Biochemist: A tryptophan sits in a loop at this site on the D-isomer specific 2-hydroxyacid dehydrogenase NAD-binding domain-containing protein from Actinomycetes. What does a minibinder need to fit around it?

The target sequence is MEARIAIAPSAEIGAAYGRANSPDLDLLRANIEKAVTAGGGVIAPPDEADGLVWLIPGEPEQLRVALDGHPGIGWVQFPWAGVEKFAPNGLFRRPVTFTCAKGSFAGQVSEHALMLTLACLRSVVRQARTPHWSPADPRSLHGRRVTILGGGGIATELVRLLRPFECRVRVIRRRPERVEGAEETLPSTALHSVLPETDVLVLALALTPETRHVIGAAELALLPADAVVVNVARGAHIDTDALVEALRDGTISAAGLDVTDPEPLPEGHPLWSDPRALITSHCADSAEYVMRMLCERVERNVRHLREGRPLEGLIDPATGY

The starting binder, our first baseline, is SRQDFFRELTSQLSPEEKEQAYAYVGLDAEDDTDDNEEVRETLDSFTPAQLWVTALRARFGRL

Computed backbone of the complex, before any changes:
């Protein structure tokens, strides 16, 4: 079966973005066109399309109008995960398959979590900032007890990356479905019993009212004093003031943070000057990698559409995930 | 220009989301006027893909 794919924005869809033929937009569109072709599809105008790749932030109304106007479109690929803003007004209840980028970024984010972990354990933060030969006694990741908060794609991939280090990995998740390769998968109620046996704590979970400040002063105090905390999830998962004090008073040894609360972290914030804190600017999902992974998802989904196979990254209509 | 592209990417964001997108690139949205050379120079230092991801992150907020 031939798969005919349109890309938004175009002259027909998303015109509110002003220019369907912008040179900068054309560069991004060209990547998607190559992915469609690699999957065995063809680029088509919306009136001839079986599927639509949505490249822009966009408003739900723009997509609703596009689907109303082009009823032949039976598949929409979003460029990101967490598209719950598009759920209102029954959009995801249409007889259209909606897919997103969920799972696509897990490889890079887990890689970044590993990098932060290693940088904290191996004295990289201090040594890279010191412009002279100075003694160091870095710690090894091998054999360490790693606790991961969250059981999604980031957690699954990080477990795989930790295997060569022979880490003892525990995963804390809301639904205690086993995570392959983890020593244990435990419910959230076990958090306090696990923290005293944790050398490296990695946060890779969703932000909810229940997980806001899931790591505060009480939780930090339960960690061994030589523990490292890594956050690649959301800044609000950690009580920032508690973290500042825990680093200052030696409650934990280091923190690696790709996310902060507030975000961006203001100039002059104590974490910027603390030699035990490594901060990266919410960049675990680099632009090159995001585009490449979206292209790979598009290529596979175009192939699956042609072959009548299930599409990857299906959105839960109730949540937009 | 990258300035024009970023304006288009952020044009449909809420005021809060737009402020966040500009903050991610080290700017205040209210400073993005046609006569502010520093804003243009800052945005020109980013690739189209970097600006694209910045706007998506502000809109969707998830990895």
């Amino acid at each position: 079966m031939e798969a005919r794919i349109a890309i938004a924005p175009s002259a027909e869809i998303g015109a509110a973005y002003g220019r369907a033929n912008s040179p900068d937009l054309d560069l991004l569109r060209a990547n998607i066109e190559k992915a469609v072709t690699a999957g065995g599809g063809v680029i088509a105008p919306p009136d001839e399309a079986d599927g639509l790749v949505w490249l822009i932030p966009g408003e739900p109304e723009q997509l609703r109008v596009a689907l109303d106007g082009h009823p032949g479109i039976g598949w929409v690929q979003f460029p990101w995960a967490g598209v719950e803003k598009f759920a209102p007004n029954g959009l995801f209840r249409r007889p259209v398959t909606f897919t997103c980028a969920k799972g696509s970024f897990a490889g890079q984010v887990s890689e970044h979590a590993l990098m932060l972990t290693l940088a904290c354990l191996r004295s990289v933060v201090r040594q890279a900032r010191t412009p002279h030969w100075s003694p160091a006694d870095p710690r090894s990741l091998h054999g360490r007890r790693v606790t991961i908060l969250g059981g999604g794609g980031i957690a699954t991939e990080l477990v795989r990356l930790l295997r060569p280090f022979e880490c003892r990995v525990r995963v804390i998740r809301r639904r205690p479905e086993r995570v392959e390769g983890a020593e244990e998968t435990l419910p959230s109620t076990a958090l306090h019993s696990v923290l005293p046996e944790t050398d490296v704590l990695v946060l890779a979970l969703a932000l909810t009212p229940e997980t806001r400040h899931v790591i505060g002063a009480a939780e930090l105090a339960l960690l061994p004093a030589d523990a490292v905390v890594v956050n690649v999830a959301r800044g609000a998962h950690i009580d920032t003031d508690a973290l500042v004090e825990a680093l200052r008073d030696g409650t934990i040894s280091a923190a690696g943070l790709d996310v902060t609360d507030p975000e961006p972290l203001p100039e002059g914030h104590p974490l910027w000057s603390d030699p035990r804190a490594l901060i990266t600017s919410h960049c675990a999902d680099s632009a090159e990698y995001v585009m490449r992974m979206l292209c790979e998802r598009v290529e596979r989904n175009v192939r699956h559409l042609r072959e009548g196979r299930p599409l990857e990254g299906l959105i839960d209509p109730a949540t937009g995930y | 220009s990258r300035q024009d592209f970023f304006r288009e990417l952020t044009s449909q964001l809420s005021p809060e989301e737009k402020e966040q997108a500009y903050a991610y690139v080290g700017l205040d949205a209210e400073d993005d006027t046609d006569d502010n050379e520093e804003v243009r120079e800052t945005l020109d230092s980013f690739t189209p893909a970097q600006l694209w991801v910045t706007a998506l992150r502000a809109r969707f907020g998830r990895l």

Structural biologist: That is target Trp80, which meets the binder's fourth helix. All the structures and binding effects we discuss are computed, not measured.

Biochemist: Take p.Leu9Phe with p.Leu56Phe. Binder Leu9 grazes target Tyr17 and Pro57, while Leu56, in helix 4, rests against target Pro57, Pro79 and Trp80.

Structural biologist: Predicted binding is reduced. Both rings reach more of the target, Phe56 adding Leu55 and Ile56, so the contacts don't readily explain it.

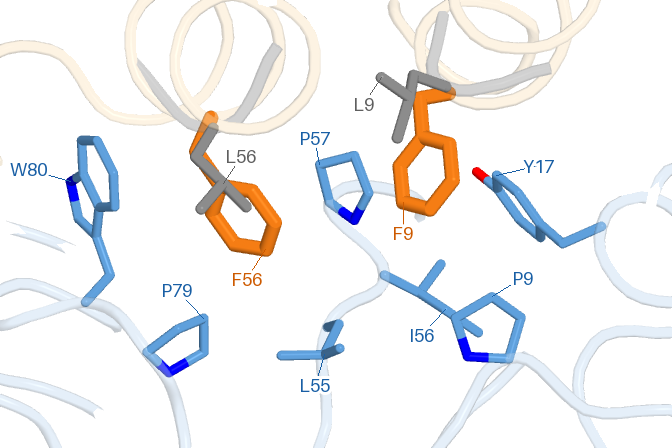
Substitutions p.Leu9Phe and p.Leu56Phe near target Tyr17, Pro57 and Trp80, with old side chains gray, new ones orange and target residues blue. Each close-up shows one of several predicted models, with close polar atoms joined by dashes; the discussion ignores those that don't recur across predictions.

Biochemist: And p.Phe5Val with p.Phe60His? Phe5 covers target Asp24, Leu25 and Leu28; Phe60 meets target Pro57, Trp80, Val83 and Phe86.

Structural biologist: Predicted binding is greatly reduced, and the mutant cannot be placed reliably. Shrinking one ring's position and making the other polar probably weakens both hydrophobic patches.

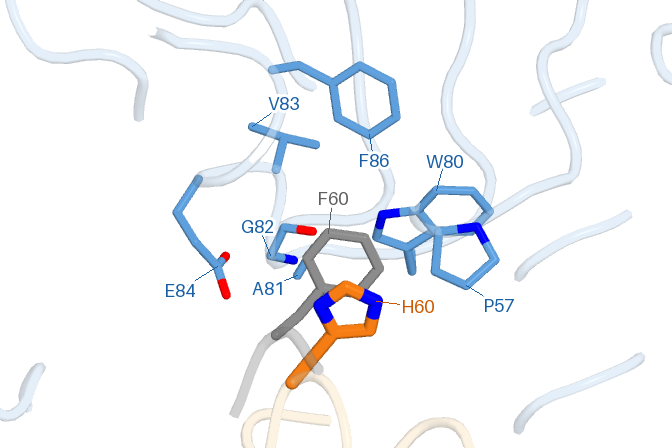
Substitution p.Phe60His near target Pro57, Trp80 and Phe86.

Biochemist: What about p.Gln12Ser with p.Arg57His? Gln12 touches target Tyr17; Arg57 lies against target His282 and forms a salt bridge with Asp285.

Structural biologist: They reduce predicted binding. Ser12 hydrogen-bonds to target Tyr17 and His57 to Asp285, which may not compensate for the lost salt bridge.

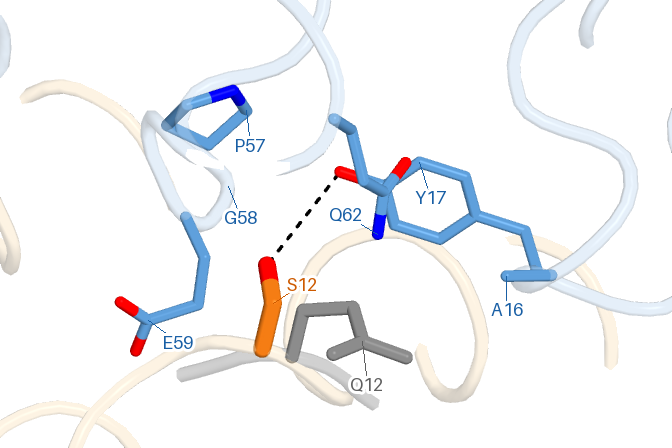
Substitution p.Gln12Ser near target Tyr17 and Gly58.

Biochemist: Consider p.Leu9Glu with p.Arg62Gly. Leu9 makes little contact, and Arg62, in the binder's tail, sits against the similarly charged target Arg234.

Structural biologist: Predicted binding is sharply reduced. Without a dependable pose, I can only suspect the new charge near a nonpolar surface, or a floppier tail.

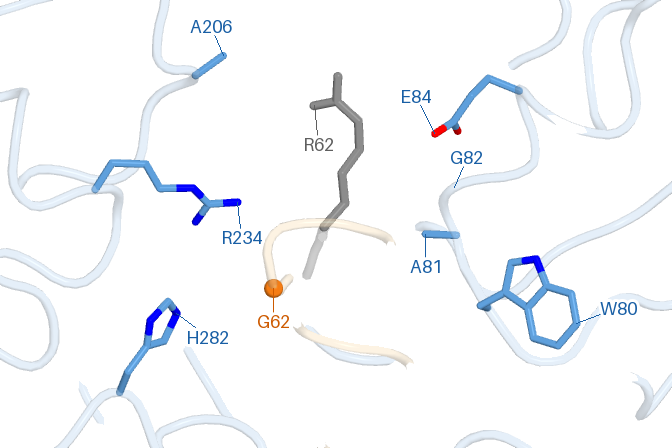
Substitution p.Arg62Gly near target Trp80 and Arg234.

Biochemist: How about p.Leu56Gln with p.Arg62Lys, at the contacts with target Trp80 and Arg234, respectively?

Structural biologist: Again predicted binding is much reduced, with no trustworthy pose. Lysine keeps the charge, so the lost hydrophobic leucine is a plausible cause, though either could matter.

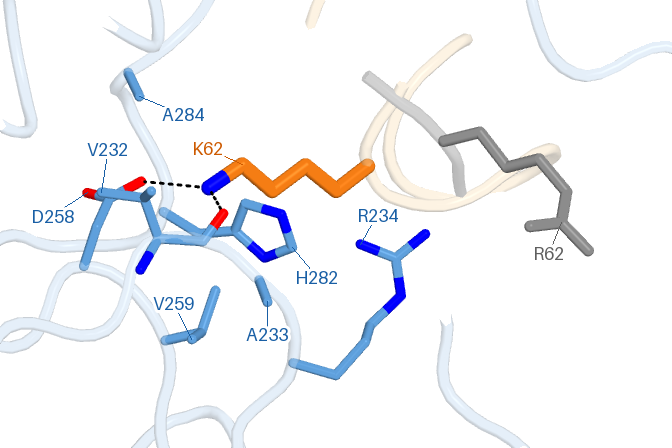
Substitution p.Arg62Lys near target Arg234 and Asp258.

Biochemist: And p.Glu8Phe with p.Ala49Val? Glu8, in helix 1, touches target Tyr17; Ala49, in helix 4, hardly reaches target Leu28 and Ala287.

Structural biologist: Predicted binding is improved, making this the baseline. Phe8 contacts target Tyr17, Gly18 and Ile56, and Val49 meets target Ala287 and Met291. Both probably bury more nonpolar surface. Binder Arg62 also gains a salt bridge to target Asp285.

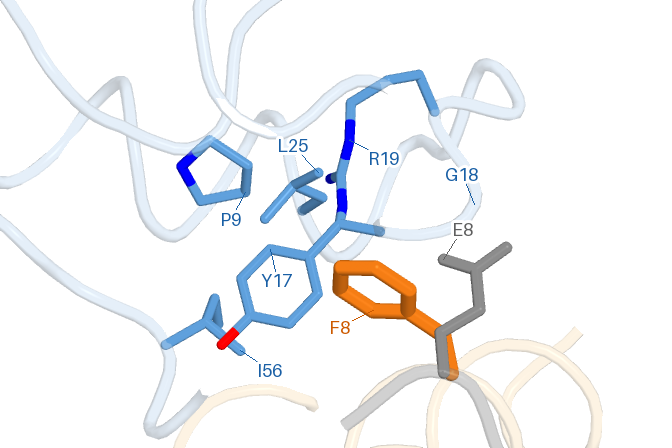
Substitution p.Glu8Phe near target Tyr17, Gly18 and Ile56.

Biochemist: Then p.Phe8Gln with p.Leu63Ala? That replaces the new ring and a leucine touching target Ala81, Phe105 and Val290.

Structural biologist: This mutant has greatly reduced predicted binding. Gln8 hydrogen-bonds to target Tyr17's backbone but loses Ile56, and Ala63 keeps only target Phe105. Lost hydrophobic contact is the likely cost.

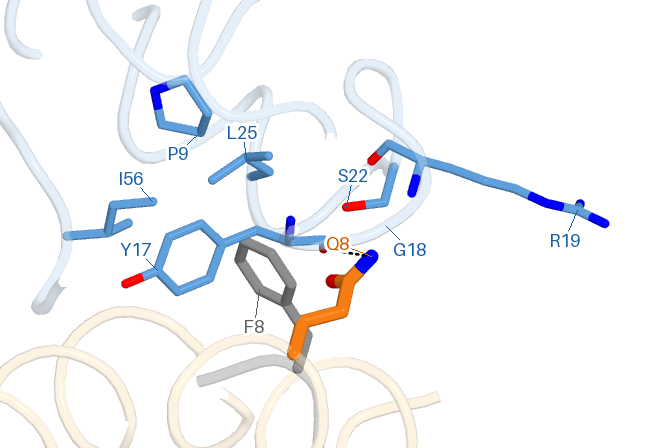
Substitution p.Phe8Gln near target Tyr17 and Ile56.

Biochemist: What of p.Gln20Thr with p.Leu56Met? Gln20, in helix 2, hydrogen-bonds to target Glu263's backbone; Leu56 now touches target Pro57 and Trp80.

Structural biologist: Predicted binding is essentially unchanged, so the baseline stays. Thr20 loses the bond, while Met56 keeps leucine's partners and adds target Ile56. A flexible nonpolar chain seems acceptable there.

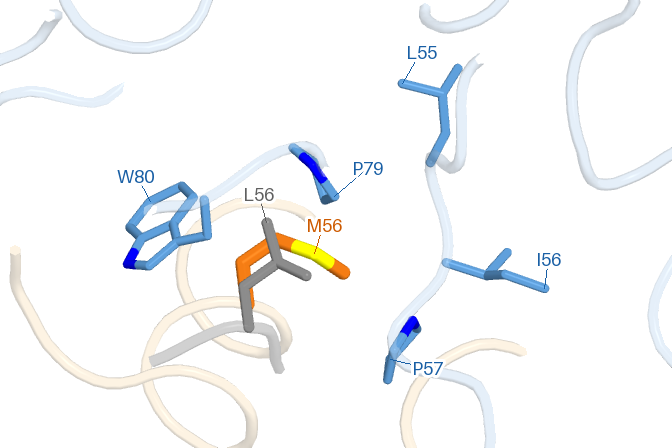
Substitution p.Leu56Met near target Ile56, Pro57 and Trp80.

Biochemist: Take p.Leu13Glu with p.Ala23Phe. Leu13 leans on target Pro57, and Ala23 on target Pro264.

Structural biologist: Predicted binding is heavily reduced, and the placement is uncertain. Glutamate may suit a proline surface poorly, or phenylalanine may be too bulky.

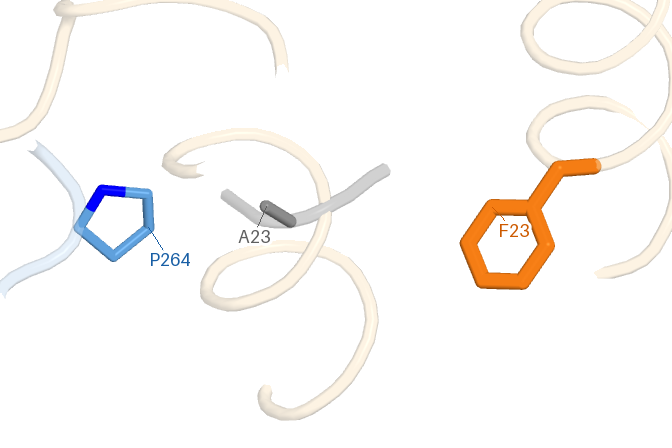
Substitution p.Ala23Phe near target Pro264, with the mutant overlaid on the earlier pose.

Biochemist: And p.Ser1Thr with p.Val53Glu? Ser1 brushes target Asp24; Val53 sits against target Ala287 and Val290.

Structural biologist: Here predicted binding is reduced. Thr1 changes little, but Glu53, while reaching target Trp80, puts its charge near target Asp285, suggesting repulsion.

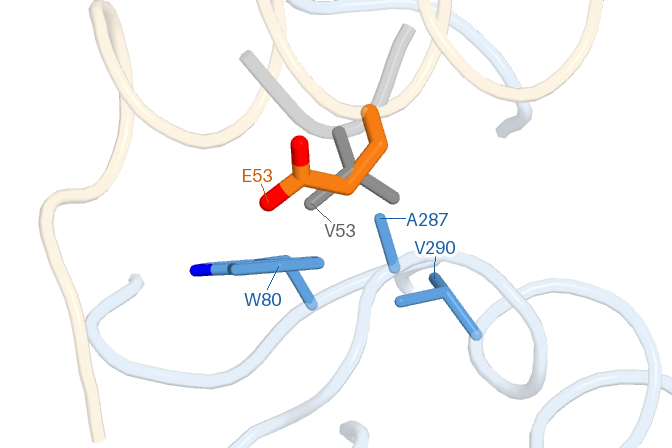
Substitution p.Val53Glu near target Trp80, Ala287 and Val290.

Biochemist: What about p.Pro48Val with p.Arg62Lys? Pro48 touches target Asp24. Arg62 now contacts target Val109, hydrogen-bonds to Val232's backbone, and pairs with Asp258 and Asp285.

Structural biologist: Predicted binding is greatly reduced. The binder shifts, Val48 still touches target Asp24, and Lys62 only skims target Arg234. Lysine probably cannot reproduce the network of arginine's broad guanidinium group, though losing proline may contribute.

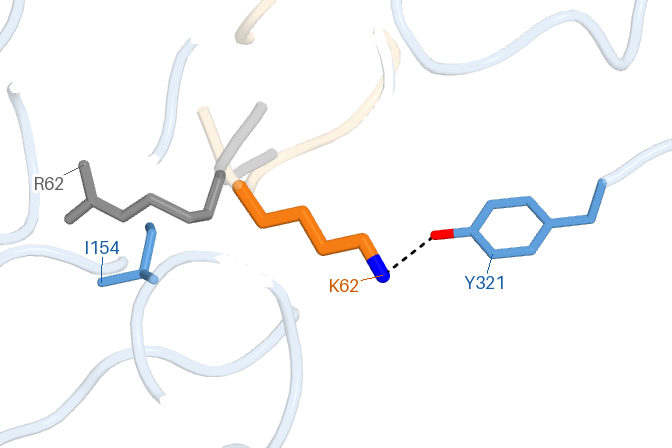
Substitution p.Arg62Lys with target Ile154 and Tyr321, the old binder overlaid on the new pose.

Biochemist: And p.Glu17Lys with p.Arg62Gln? Glu17 forms a salt bridge with target Lys85, and Arg62 holds those aspartates.

Structural biologist: The pair reduces predicted binding. Lys17 finds no stable partner and Gln62 scarcely reaches target Arg234, so the missing salt bridges are likely responsible.

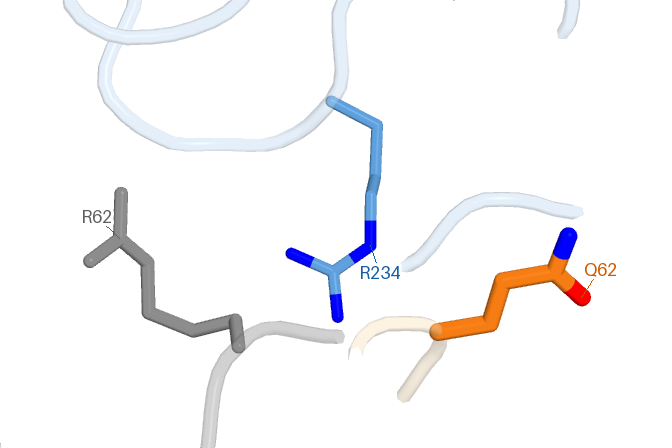
Substitution p.Arg62Gln near target Arg234, the old binder overlaid on the new pose.

Biochemist: Consider p.Phe5Tyr with p.Phe60Leu. Phe5 lies on target Asp24, Leu25 and Leu28, and Phe60 on target Pro57 and Trp80.

Structural biologist: Predicted binding is sharply reduced, leaving no reliable contacts to read. One or both patches may need phenylalanine's particular shape and nonpolar character.

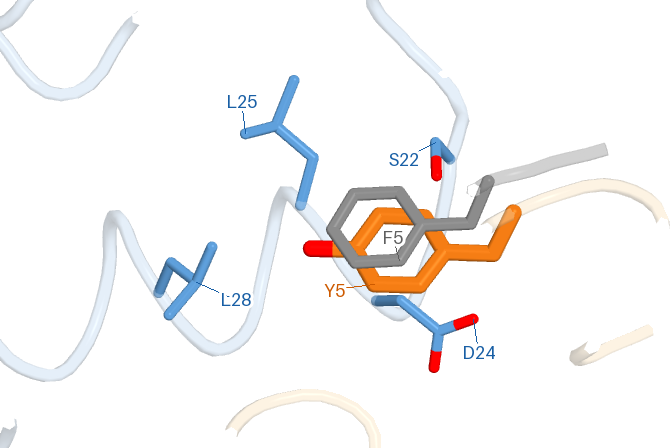
Substitution p.Phe5Tyr near target Asp24, Leu25 and Leu28.

Biochemist: How about p.Gln20Glu with p.Leu56Gln, changing the bond to target Glu263 and the contact with target Pro57 and Trp80?

Structural biologist: There is a large reduction in predicted binding. Glu20 loses steady contact, perhaps repelled by target Glu263. Gln56 hydrogen-bonds to target Leu55's backbone, which may not repay burying an amide.

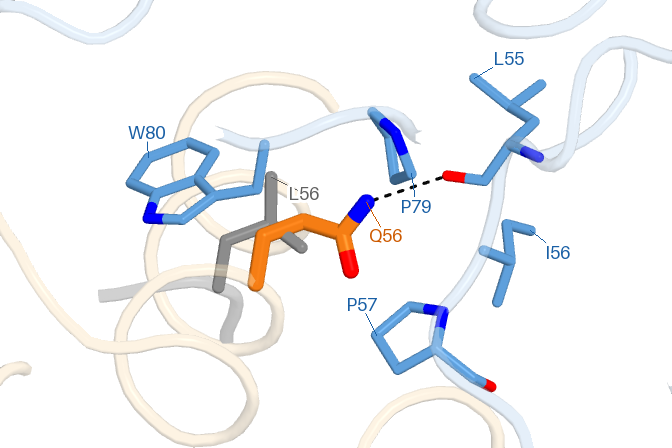
Substitution p.Leu56Gln near target Leu55, Pro57 and Trp80.

Biochemist: And p.Leu56Asn with p.Arg57Lys? Beside that same leucine, Arg57 bonds to the backbones of target His282 and Asp285 and pairs with the latter's charge.

Structural biologist: Predicted binding is greatly reduced. Lys57 preserves those interactions, whereas Asn56 hydrogen-bonds to target Trp80 but leaves Pro57. That points toward polarity at binder position 56.

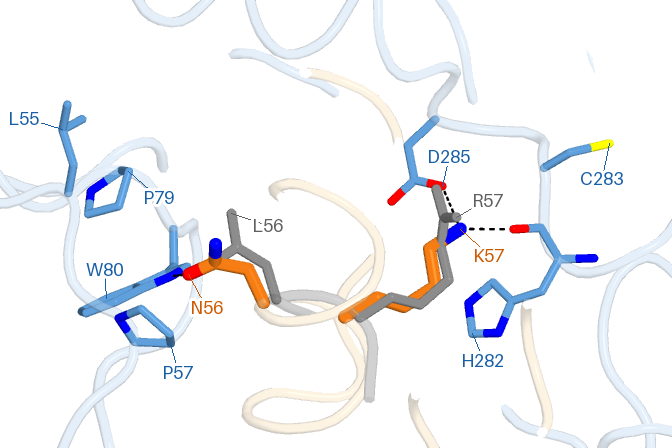
Substitutions p.Leu56Asn and p.Arg57Lys near target Trp80, His282 and Asp285.

Biochemist: What about p.Gln12Met with p.Arg57Lys? Gln12 touches target Tyr17, and Arg57 holds target His282 and Asp285.

Structural biologist: This improves predicted binding, and both substitutions enter the baseline. Met12 lies along the target loop from Ile56 to Glu59, while Lys57 keeps arginine's partners. The added packing probably helps, though neither substitution appears alone.

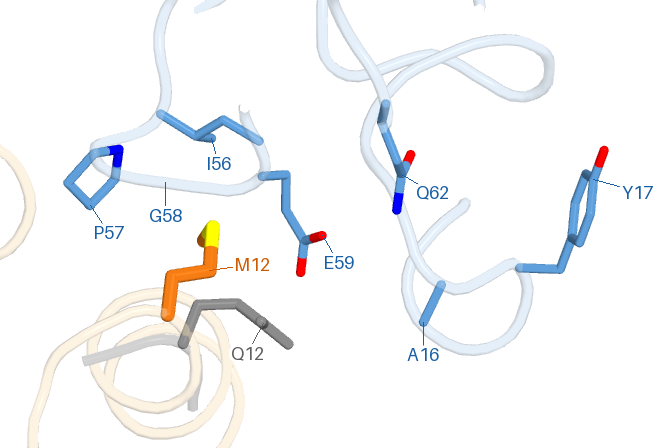
Substitution p.Gln12Met near target Ile56, Pro57, Gly58 and Glu59.

Biochemist: Take p.Arg59Thr with p.Arg62Met. Arg59 bonds to the backbones of target Pro57 and Lys85; Arg62 pairs with target Asp258 and Asp285.

Structural biologist: Predicted binding is reduced. Thr59 keeps the bond to target Pro57 but not to Lys85. Met62 touches target Arg234 and Asp285 yet cannot form salt bridges, a likely cost.

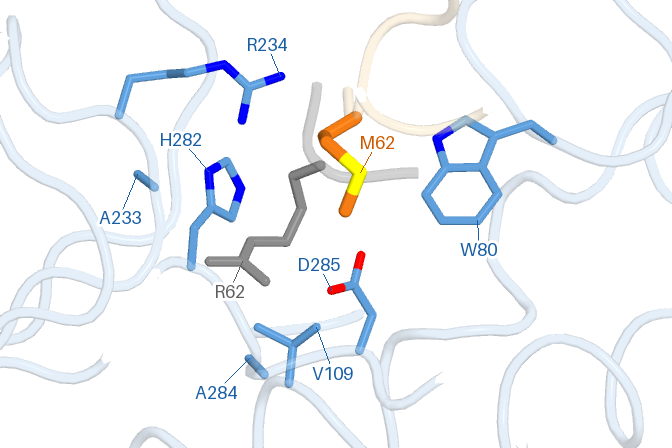
Substitution p.Arg62Met near target Arg234 and Asp285.

Biochemist: Which design is best overall?

Structural biologist: The one carrying p.Glu8Phe, p.Gln12Met, p.Ala49Val and p.Arg57Lys. Its predicted binding is greatly improved over the start, and its interface is modelled with confidence.

Its sequence is SRQDFFRFLTSMLSPEEKEQAYAYVGLDAEDDTDDNEEVRETLDSFTPVQLWVTALKARFGRL

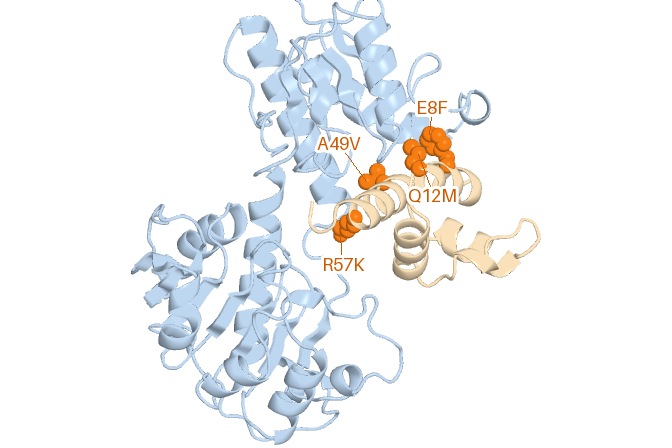
The final complex, target pale blue and binder pale orange, with side chains that differ from the start as orange spheres.

Biochemist: So what does this target want from a binder?

Structural biologist: The predictions favor a broad hydrophobic face. Binder Phe5 and Trp52 meet target Leu28, Phe8 and Met12 reach target Ile56, Leu56 and Phe60 cover target Pro57 and Trp80, and Val49, Val53 and Leu63 contact the target helix spanning Ala287 to Met291. Beside that face, they favor lysine or arginine at binder position 57 for target Asp285, and arginine at 62 for target Asp258 and Asp285.

They disfavor polar amides at binder position 56, where methionine appears tolerated, glutamate at 9, 13 or 53, and replacing Phe5, Phe60 or Arg62. Because the substitutions come in pairs, each preference for a single position remains an inference.